The target is a SEC63 domain-containing protein from Strongyloidea.

Target sequence: MLIRQAPIESQFFKRIHDNLNAEIALGTVSNIDEAVTWLTYTYYYTRAIQNPIAYGLPHTILDKDPDLRQHLTRMVTDVAVKLDQKSDD

Starting minibinder sequence: PPPLSPAERKPRRMKERAAVLSLLDQLEGAREYLREHGPGNPAARRQVARQKEELERRIVEILAQ

The two are predicted to dock like this:
Amino acid sequence: MLIRQAPIESQFFKRIHDNLNAEIALGTVSNIDEAVTWLTYTYYYTRAIQNPIAYGLPHTILDKDPDLRQHLTRMVTDVAVKLDQKSDD
Amino acid sequence: PPPLSPAERKPRRMKERAAVLSLLDQLEGAREYLREHGPGNPAARRQVARQKEELERRIVEILAQ
């Protein structure tokens, strides 16, 4: 399932709040570490590792954060703060 | 088949759900690609249409299991 000329980039940022909220509600994600692990299974992670610039990350990010887990933790933390502010579930 | 333990079911559910979300993400990306590059490029439109069909087929297969 590959586009031959250029890889399709992930649009996951548009859905991350809703998708993470659903995982929390369903119990598949229960804490920050599980949410980060969940993100490592997504297409976003595959593309962010291979082409960080497209996702607003410096191309040197892998020098300090080779598996992007610090970045993913920051993303999850930011999303979790917003979900808590809306926590009418 | 033997039932999965609770410790085995949660990571498996997480992976399966992430796989579906990843296919849906790729479908959205294909729509974005066509919006950007599809006008005046019938070969790109045909290739992306084939990819969309394959992605949709894979989603149905996962959900049917």
């Amino acid at each position: 399932m590959l586009i031959r000329q250029a890889p399709i980039e992930s649009q996951f940022f548009k859905r991350i709040h809703d998708n993470l909220n659903a995982e929390i509600a369903l119990g598949t994600v229960s804490n920050i570490d599980e949410a980060v692990t969940w993100l490592t299974y997504t297409y976003y992670y595959t593309r962010a590792i291979q082409n960080p610039i497209a996702y607003g990350l410096p191309h040197t990010i892998l020098d300090k954060d080779p598996d992007l887990r610090q970045h993913l933790t920051r993303m999850v933390t930011d999303v979790a703060v917003k979900l808590d502010q809306k926590s009418d579930d | 088949p033997p039932p999965l333990s609770p410790a085995e079911r949660k990571p498996r559910r997480m992976k399966e759900r992430a796989a579906v979300l990843s296919l849906l993400d790729q479908l959205e990306g294909a729509r974005e690609y066509l919006r950007e590059h599809g006008p005046g490029n019938p070969a790109a439109r045909r290739q992306v249409a084939r990819q969309k069909e394959e992605l949709e087929r894979r989603i149905v297969e996962i959900l049917a299991q």

All structures and outcomes here are computed rather than measured, with each mutation judged at the predicted binding interface.

In the first round, the binder mutation L4P is predicted to be neutral for binding. Position 4 lies in a loop where neither leucine nor proline keeps contact with the target. The starting design remains the parent sequence, the best design so far and the basis for the next mutation.

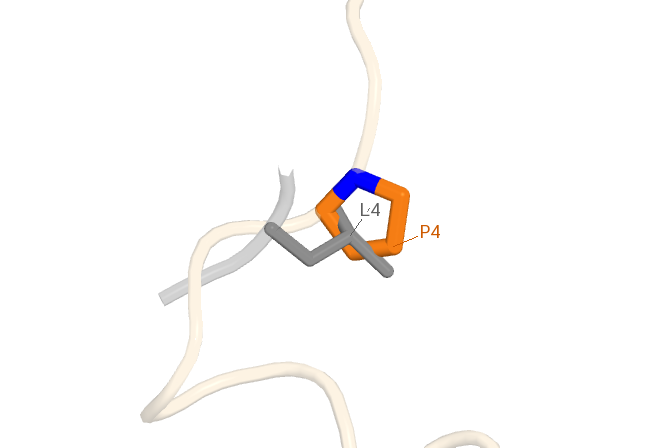
L4P has no target residue near enough to draw; close-ups show the old side chain in gray, the new in orange and target residues in blue. Here and below, any dashes link polar atoms that lie close in one sampled model; the text follows the consensus of the predictions, so the two can differ.

For the binder carrying D25Y+R58Q, predicted association is strongly disfavored relative to the parent sequence. D25, in the binder's first helix, normally hydrogen-bonds to target S10 and the backbone of Q11 and F12, while binder R58, in the second helix, makes no lasting contact. The variant cannot be placed reliably. Losing the aspartate's bonds is the likelier cause, although the two mutations are not separated.

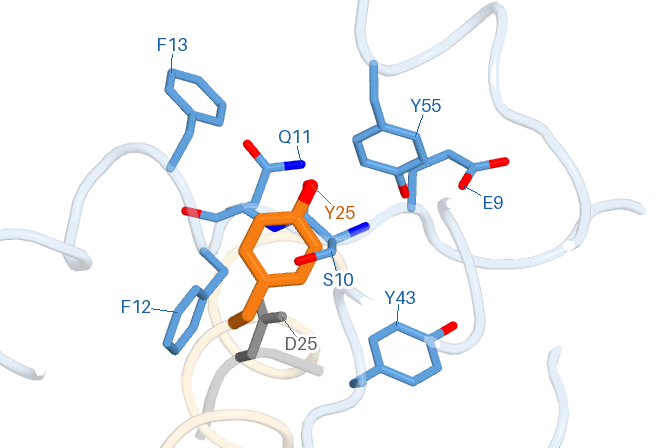
D25Y is overlaid on the parent's pose, with target S10, Q11 and F12.

With P3S+P11R, the modelled complex seems more tightly bound. Binder loop position 3 stays off the interface. In the first helix, P11 has no stable contact, whereas R11 lies against target Y41 and hydrogen-bonds to it. The arginine's long reach and polar tip plausibly help, but neither mutation is tested alone. Both enter the parent sequence.

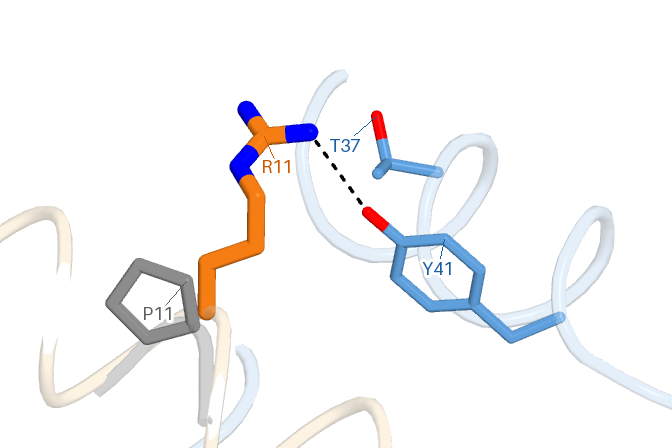
P11R is shown with target T37 and Y41.

The H37A mutation is predicted to help binding. Neither residue at this first-helix position engages the target, and binder D25 loses some contact with target Q11, so the contacts do not explain the gain. Alanine's preference for helices may contribute. H37A is carried forward.

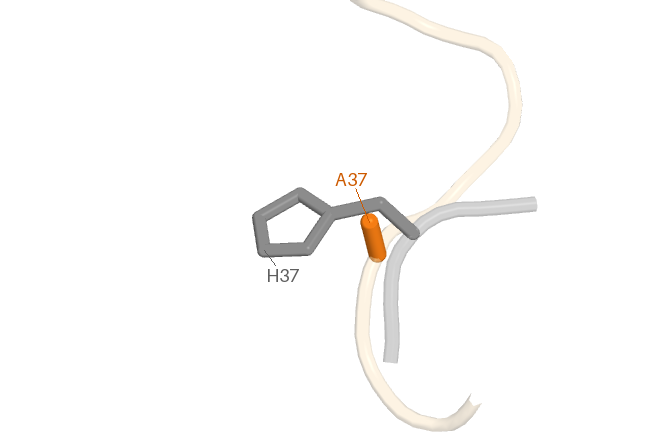
H37A is shown with no target residue close enough to draw.

For the binder carrying G29S, computed association is disfavored relative to the parent sequence. The first-helix glycine only grazes target I8, E9 and Q11, while serine hydrogen-bonds to the E9 backbone. Binder E32 gains a hydrogen bond to target Q11, but both it and binder E28 stop resting against that residue. Extra hydrogen bonds apparently need not make a better fit, and glycine stays.

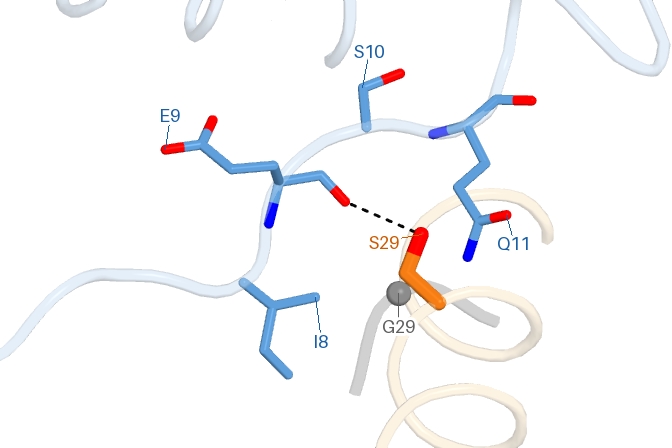
G29S is shown with target I8, E9, S10 and Q11.

With Q26E, the modelled complex seems far more loosely bound. Binder Q26 leans from the first helix onto target Y43, and the glutamate variant has no dependable placement. Because the two side chains are similar in size, the likely problem is a negative charge that is hard to accommodate beside the aromatic ring.

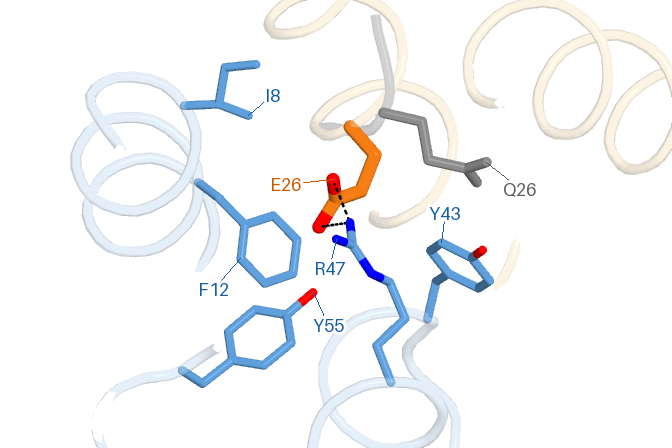
Q26E is shown with target I8, F12, Y43 and R47.

At the same position, Q26V is predicted to be neutral for binding. Valine preserves the contact with target Y43, suggesting that glutamine's amide is dispensable. Elsewhere, binder R17 reaches target T28 and binder Y33 reaches target A6 and I8, while binder E32 loses contact with target Q11. These shifts bring no net advantage, so the parent sequence is unchanged.

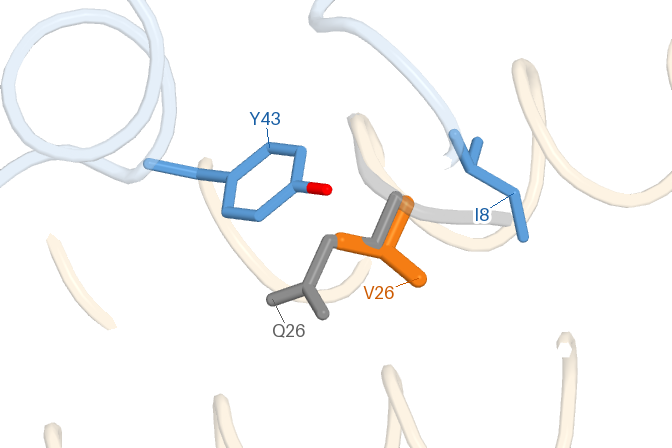
Q26V is shown with target I8 and Y43.

For the binder carrying K10A+Y33N, both in the first helix, predicted association is weaker than for the parent sequence. Alanine gives up the lysine's contact with target T28, hydrogen bond to S30 and salt bridge with E34. Binder N33 adds a hydrogen bond to the backbone of target P7, where the parent's tyrosine has no persistent contact. The losses at position 10 probably outweigh that gain, though the pair leaves this uncertain.

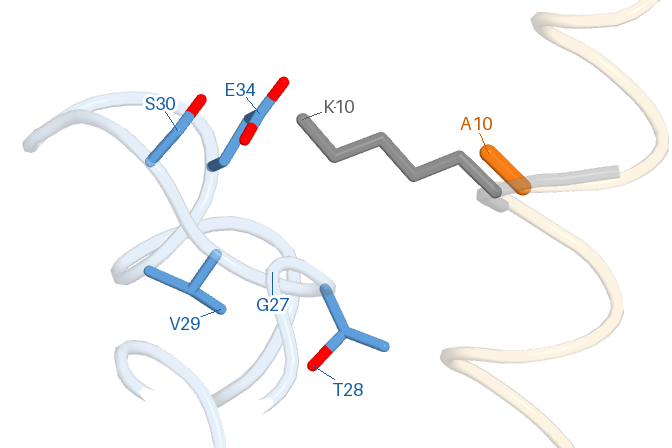
K10A is shown with target T28, S30 and E34.

With A30I, the modelled complex seems much more loosely bound. Both side chains at this first-helix position touch target I8, but the variant loses the contacts of binder Q51 with target I8 and binder E32 with target Q11. The bulkier, branched isoleucine may act as a wedge in a space suited to a methyl group.

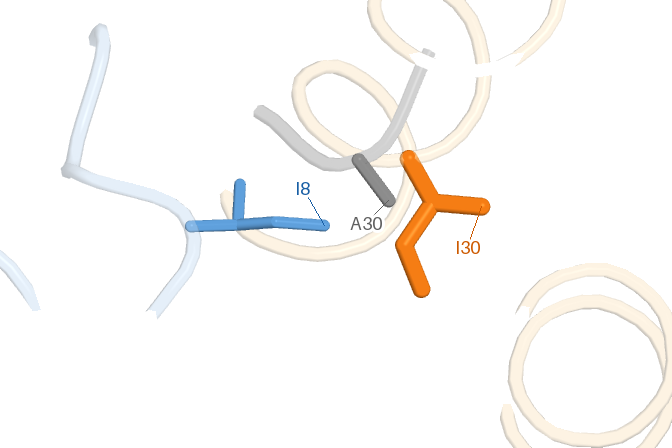
A30I is shown with target I8.

The K15E+D25H pair is predicted to hurt binding severely. In the parent sequence, first-helix K15 rests against target Y41 and binder D25 hydrogen-bonds to the target's S10 to F12 segment. The variant's position is too uncertain to assign contacts. Either the charge reversal or the loss of aspartate could be responsible, although the result echoes the earlier pair that replaces D25.

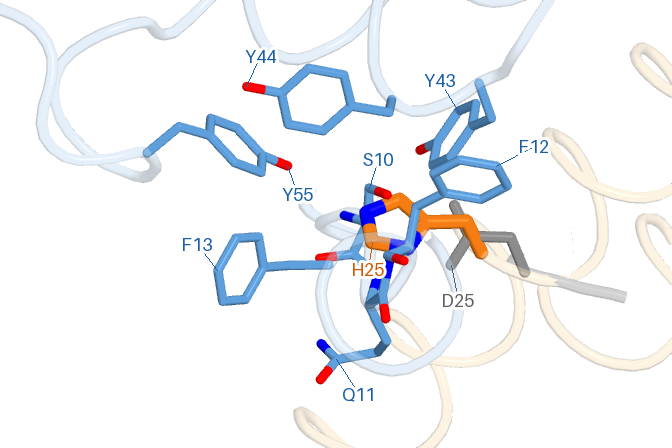
D25H is overlaid on the parent's pose, with target S10, Q11 and F12.

For the binder carrying Q51E, computed association is on par with the parent sequence. Glutamine and glutamate both reach from the second helix to target I8, so in this parent their shared shape appears to matter more than charge. Glutamine is retained.

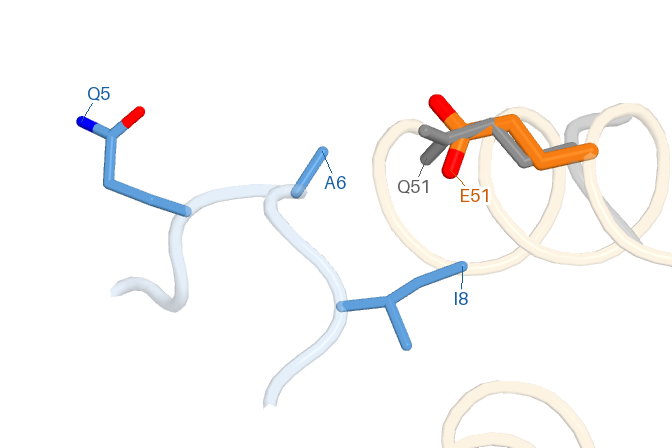
Q51E is shown with target Q5, A6 and I8.

With M14I, the predicted complex seems more loosely bound. Methionine extends from the first helix across target E34, T37, W38 and Y41. Isoleucine exchanges target T37 for T28, which binder K10 no longer touches, and binder S22 picks up target T42. A flexible, unbranched chain probably follows this partly aromatic surface better than an equally nonpolar branched one.

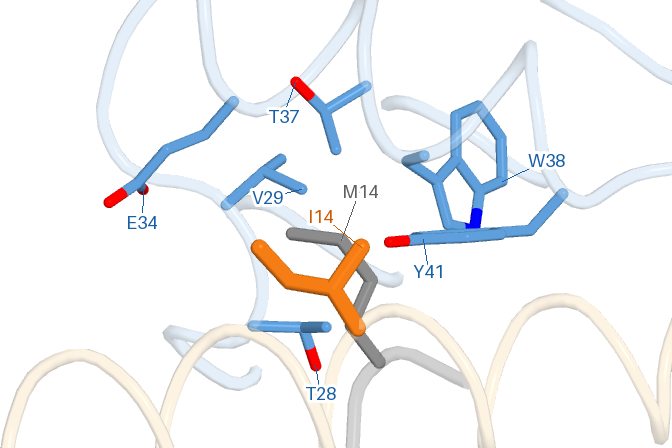
M14I is shown with target T28, E34, T37, W38 and Y41.

The K10F mutation is predicted to hurt binding greatly. Phenylalanine merely brushes target G27 and forfeits the lysine's interactions with target T28, S30 and E34, although binder M14 now reaches T28. An aromatic ring cannot replace the salt bridge or hydrogen bond. This single mutation supports the inference from K10A+Y33N that the lysine's charged tip matters.

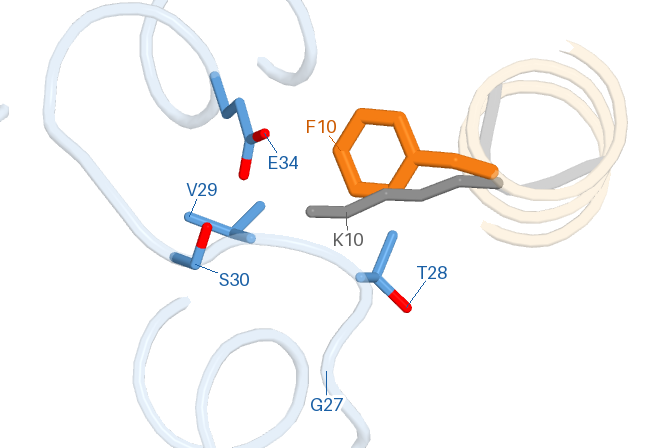
K10F is shown with target G27, T28, S30 and E34.

For the binder carrying E28F, predicted association is strongly disfavored. In the current parent sequence, this first-helix glutamate touches target Q11 and forms a salt bridge with target R15. The variant yields no trustworthy binding arrangement, so its contacts are unknown, but a bulky nonpolar ring is plausibly a poor partner for this polar, positively charged patch.

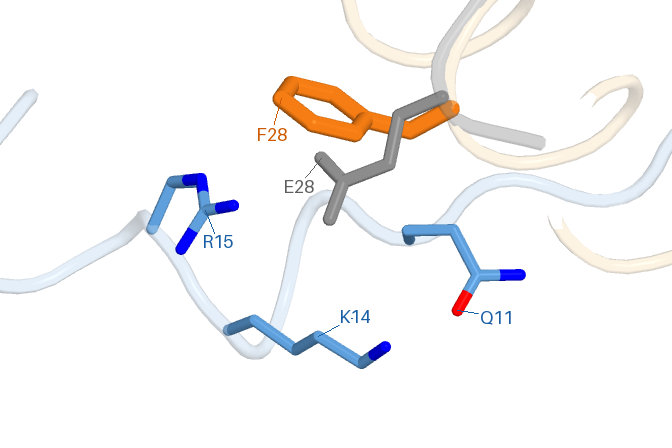
E28F is overlaid on the parent's pose, with target Q11, K14 and R15.

With Q26F, the modelled complex seems more tightly bound. Phenylalanine keeps the contact with target Y43 and also reaches target I8. Among other shifts, binder M14 and R17 gain contact with target T28, while binder D25 loses its hydrogen bond to the target's F12 backbone. Taken together, the position 26 variants suggest a site that rejects negative charge, tolerates a small nonpolar group and rewards a ring large enough to span both neighbors. Q26F joins the parent sequence.

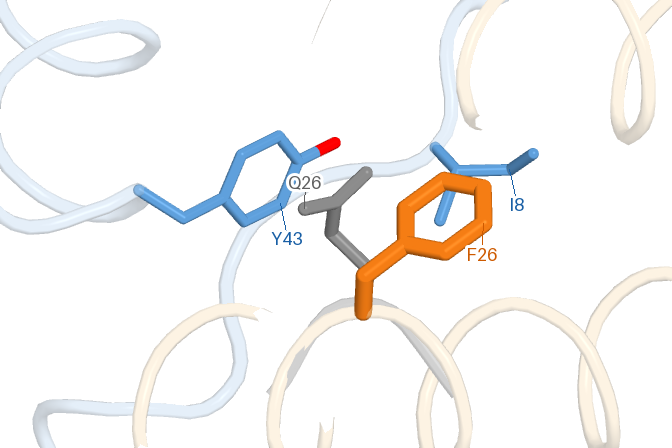
Q26F is shown with target I8 and Y43.

The D25G mutation is expected to hurt binding severely. Glycine makes a backbone hydrogen bond with target Q11, but loses the aspartate's bond to target S10 and its close fit along S10, Q11 and F12. Binder R11 also loses some contact with target Y41. Since removing the side chain is so costly, bulk alone is unlikely to explain the D25 results, and the aspartate itself appears important.

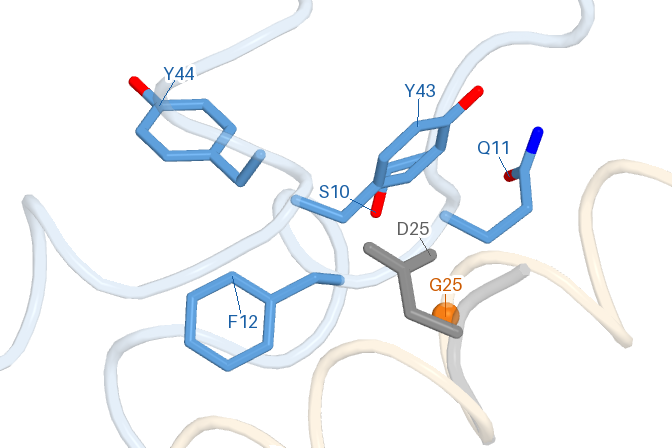
D25G is shown with target S10, Q11 and F12.

For the binder carrying Q51H, computed association is disfavored relative to the parent sequence. With F26 in place, binder Q51 touches target P7 and I8 and hydrogen-bonds to the I8 backbone and to Y43. Histidine stays against P7 and I8 but makes neither bond, perhaps because its ring cannot match the amide's geometry. Q51E was tried in a parent lacking these bonds, so its neutrality may not carry over.

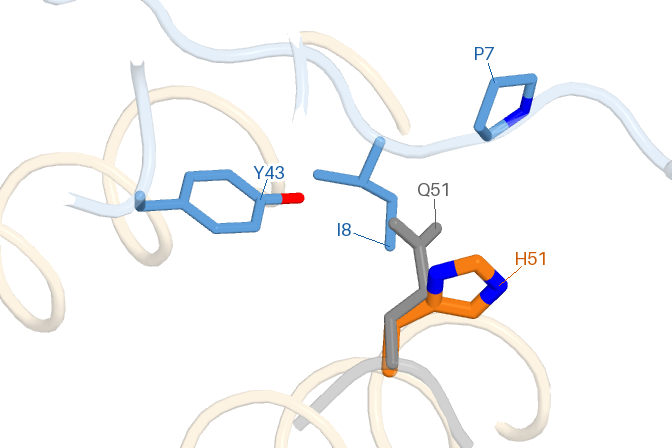
Q51H is shown with target P7, I8 and Y43.

With N41T, the predicted complex seems just as tightly bound. Neither small polar residue in this binder loop holds a contact with the target, and asparagine stays.

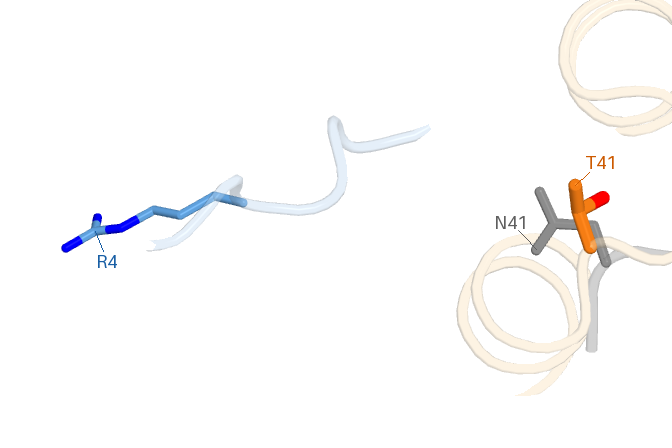
N41T is shown with target R4.

The R17A mutation is predicted to be neutral for binding. The first-helix arginine touches target T28 and forms a salt bridge with target E23, whereas alanine only skims these residues and W38. The salt bridge may do little more than repay the cost of taking its charges out of water. The parent sequence keeps R17.

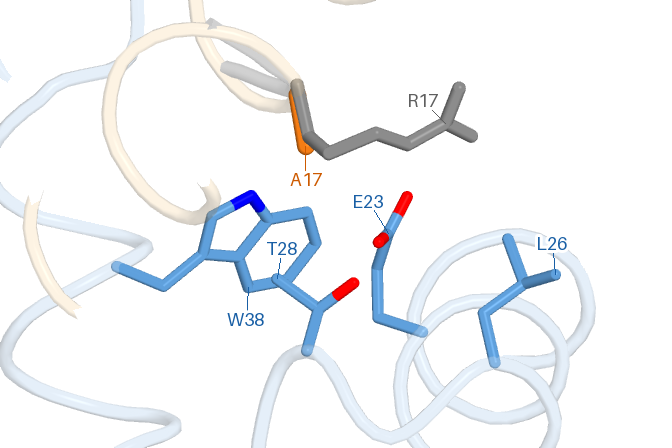
R17A is shown with target E23, T28 and W38.

The best design overall carries P3S+P11R+Q26F+H37A. It is predicted to bind far better than the starting design, and its interface is modelled with confidence.

Final sequence: PPSLSPAERKRRRMKERAAVLSLLDFLEGAREYLREAGPGNPAARRQVARQKEELERRIVEILAQ

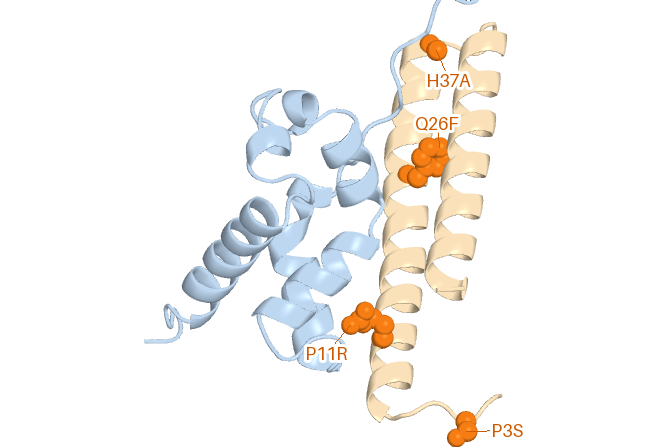
The final complex shows the target in pale blue and the binder in pale orange, with side chains that differ from the start as orange spheres.

Against this target, the predictions favor a first helix that combines specific polar anchors with well-fitted nonpolar side chains. The binder's anchors are lysine at 10 for target S30 and E34, aspartate at 25 for the target's S10 to F12 segment, and glutamate at 28 beside target Q11 and its basic neighbors. Flexible methionine at binder position 14 suits target W38 and Y41, and phenylalanine at 26 bridges target I8 and Y43. From the second helix, glutamine at 51 adds hydrogen bonds to that same pair. Arginine at 11 probably helps at target Y41, while alanine at 37 is favored without any direct contact.

The predictions argue against replacing those anchors, putting negative charge at binder position 26, enlarging the small residues at 29 and 30, or using isoleucine at 14 or histidine at 51. Binder positions 4, 17 and 41 tolerate the mutations tried, but gain nothing from them.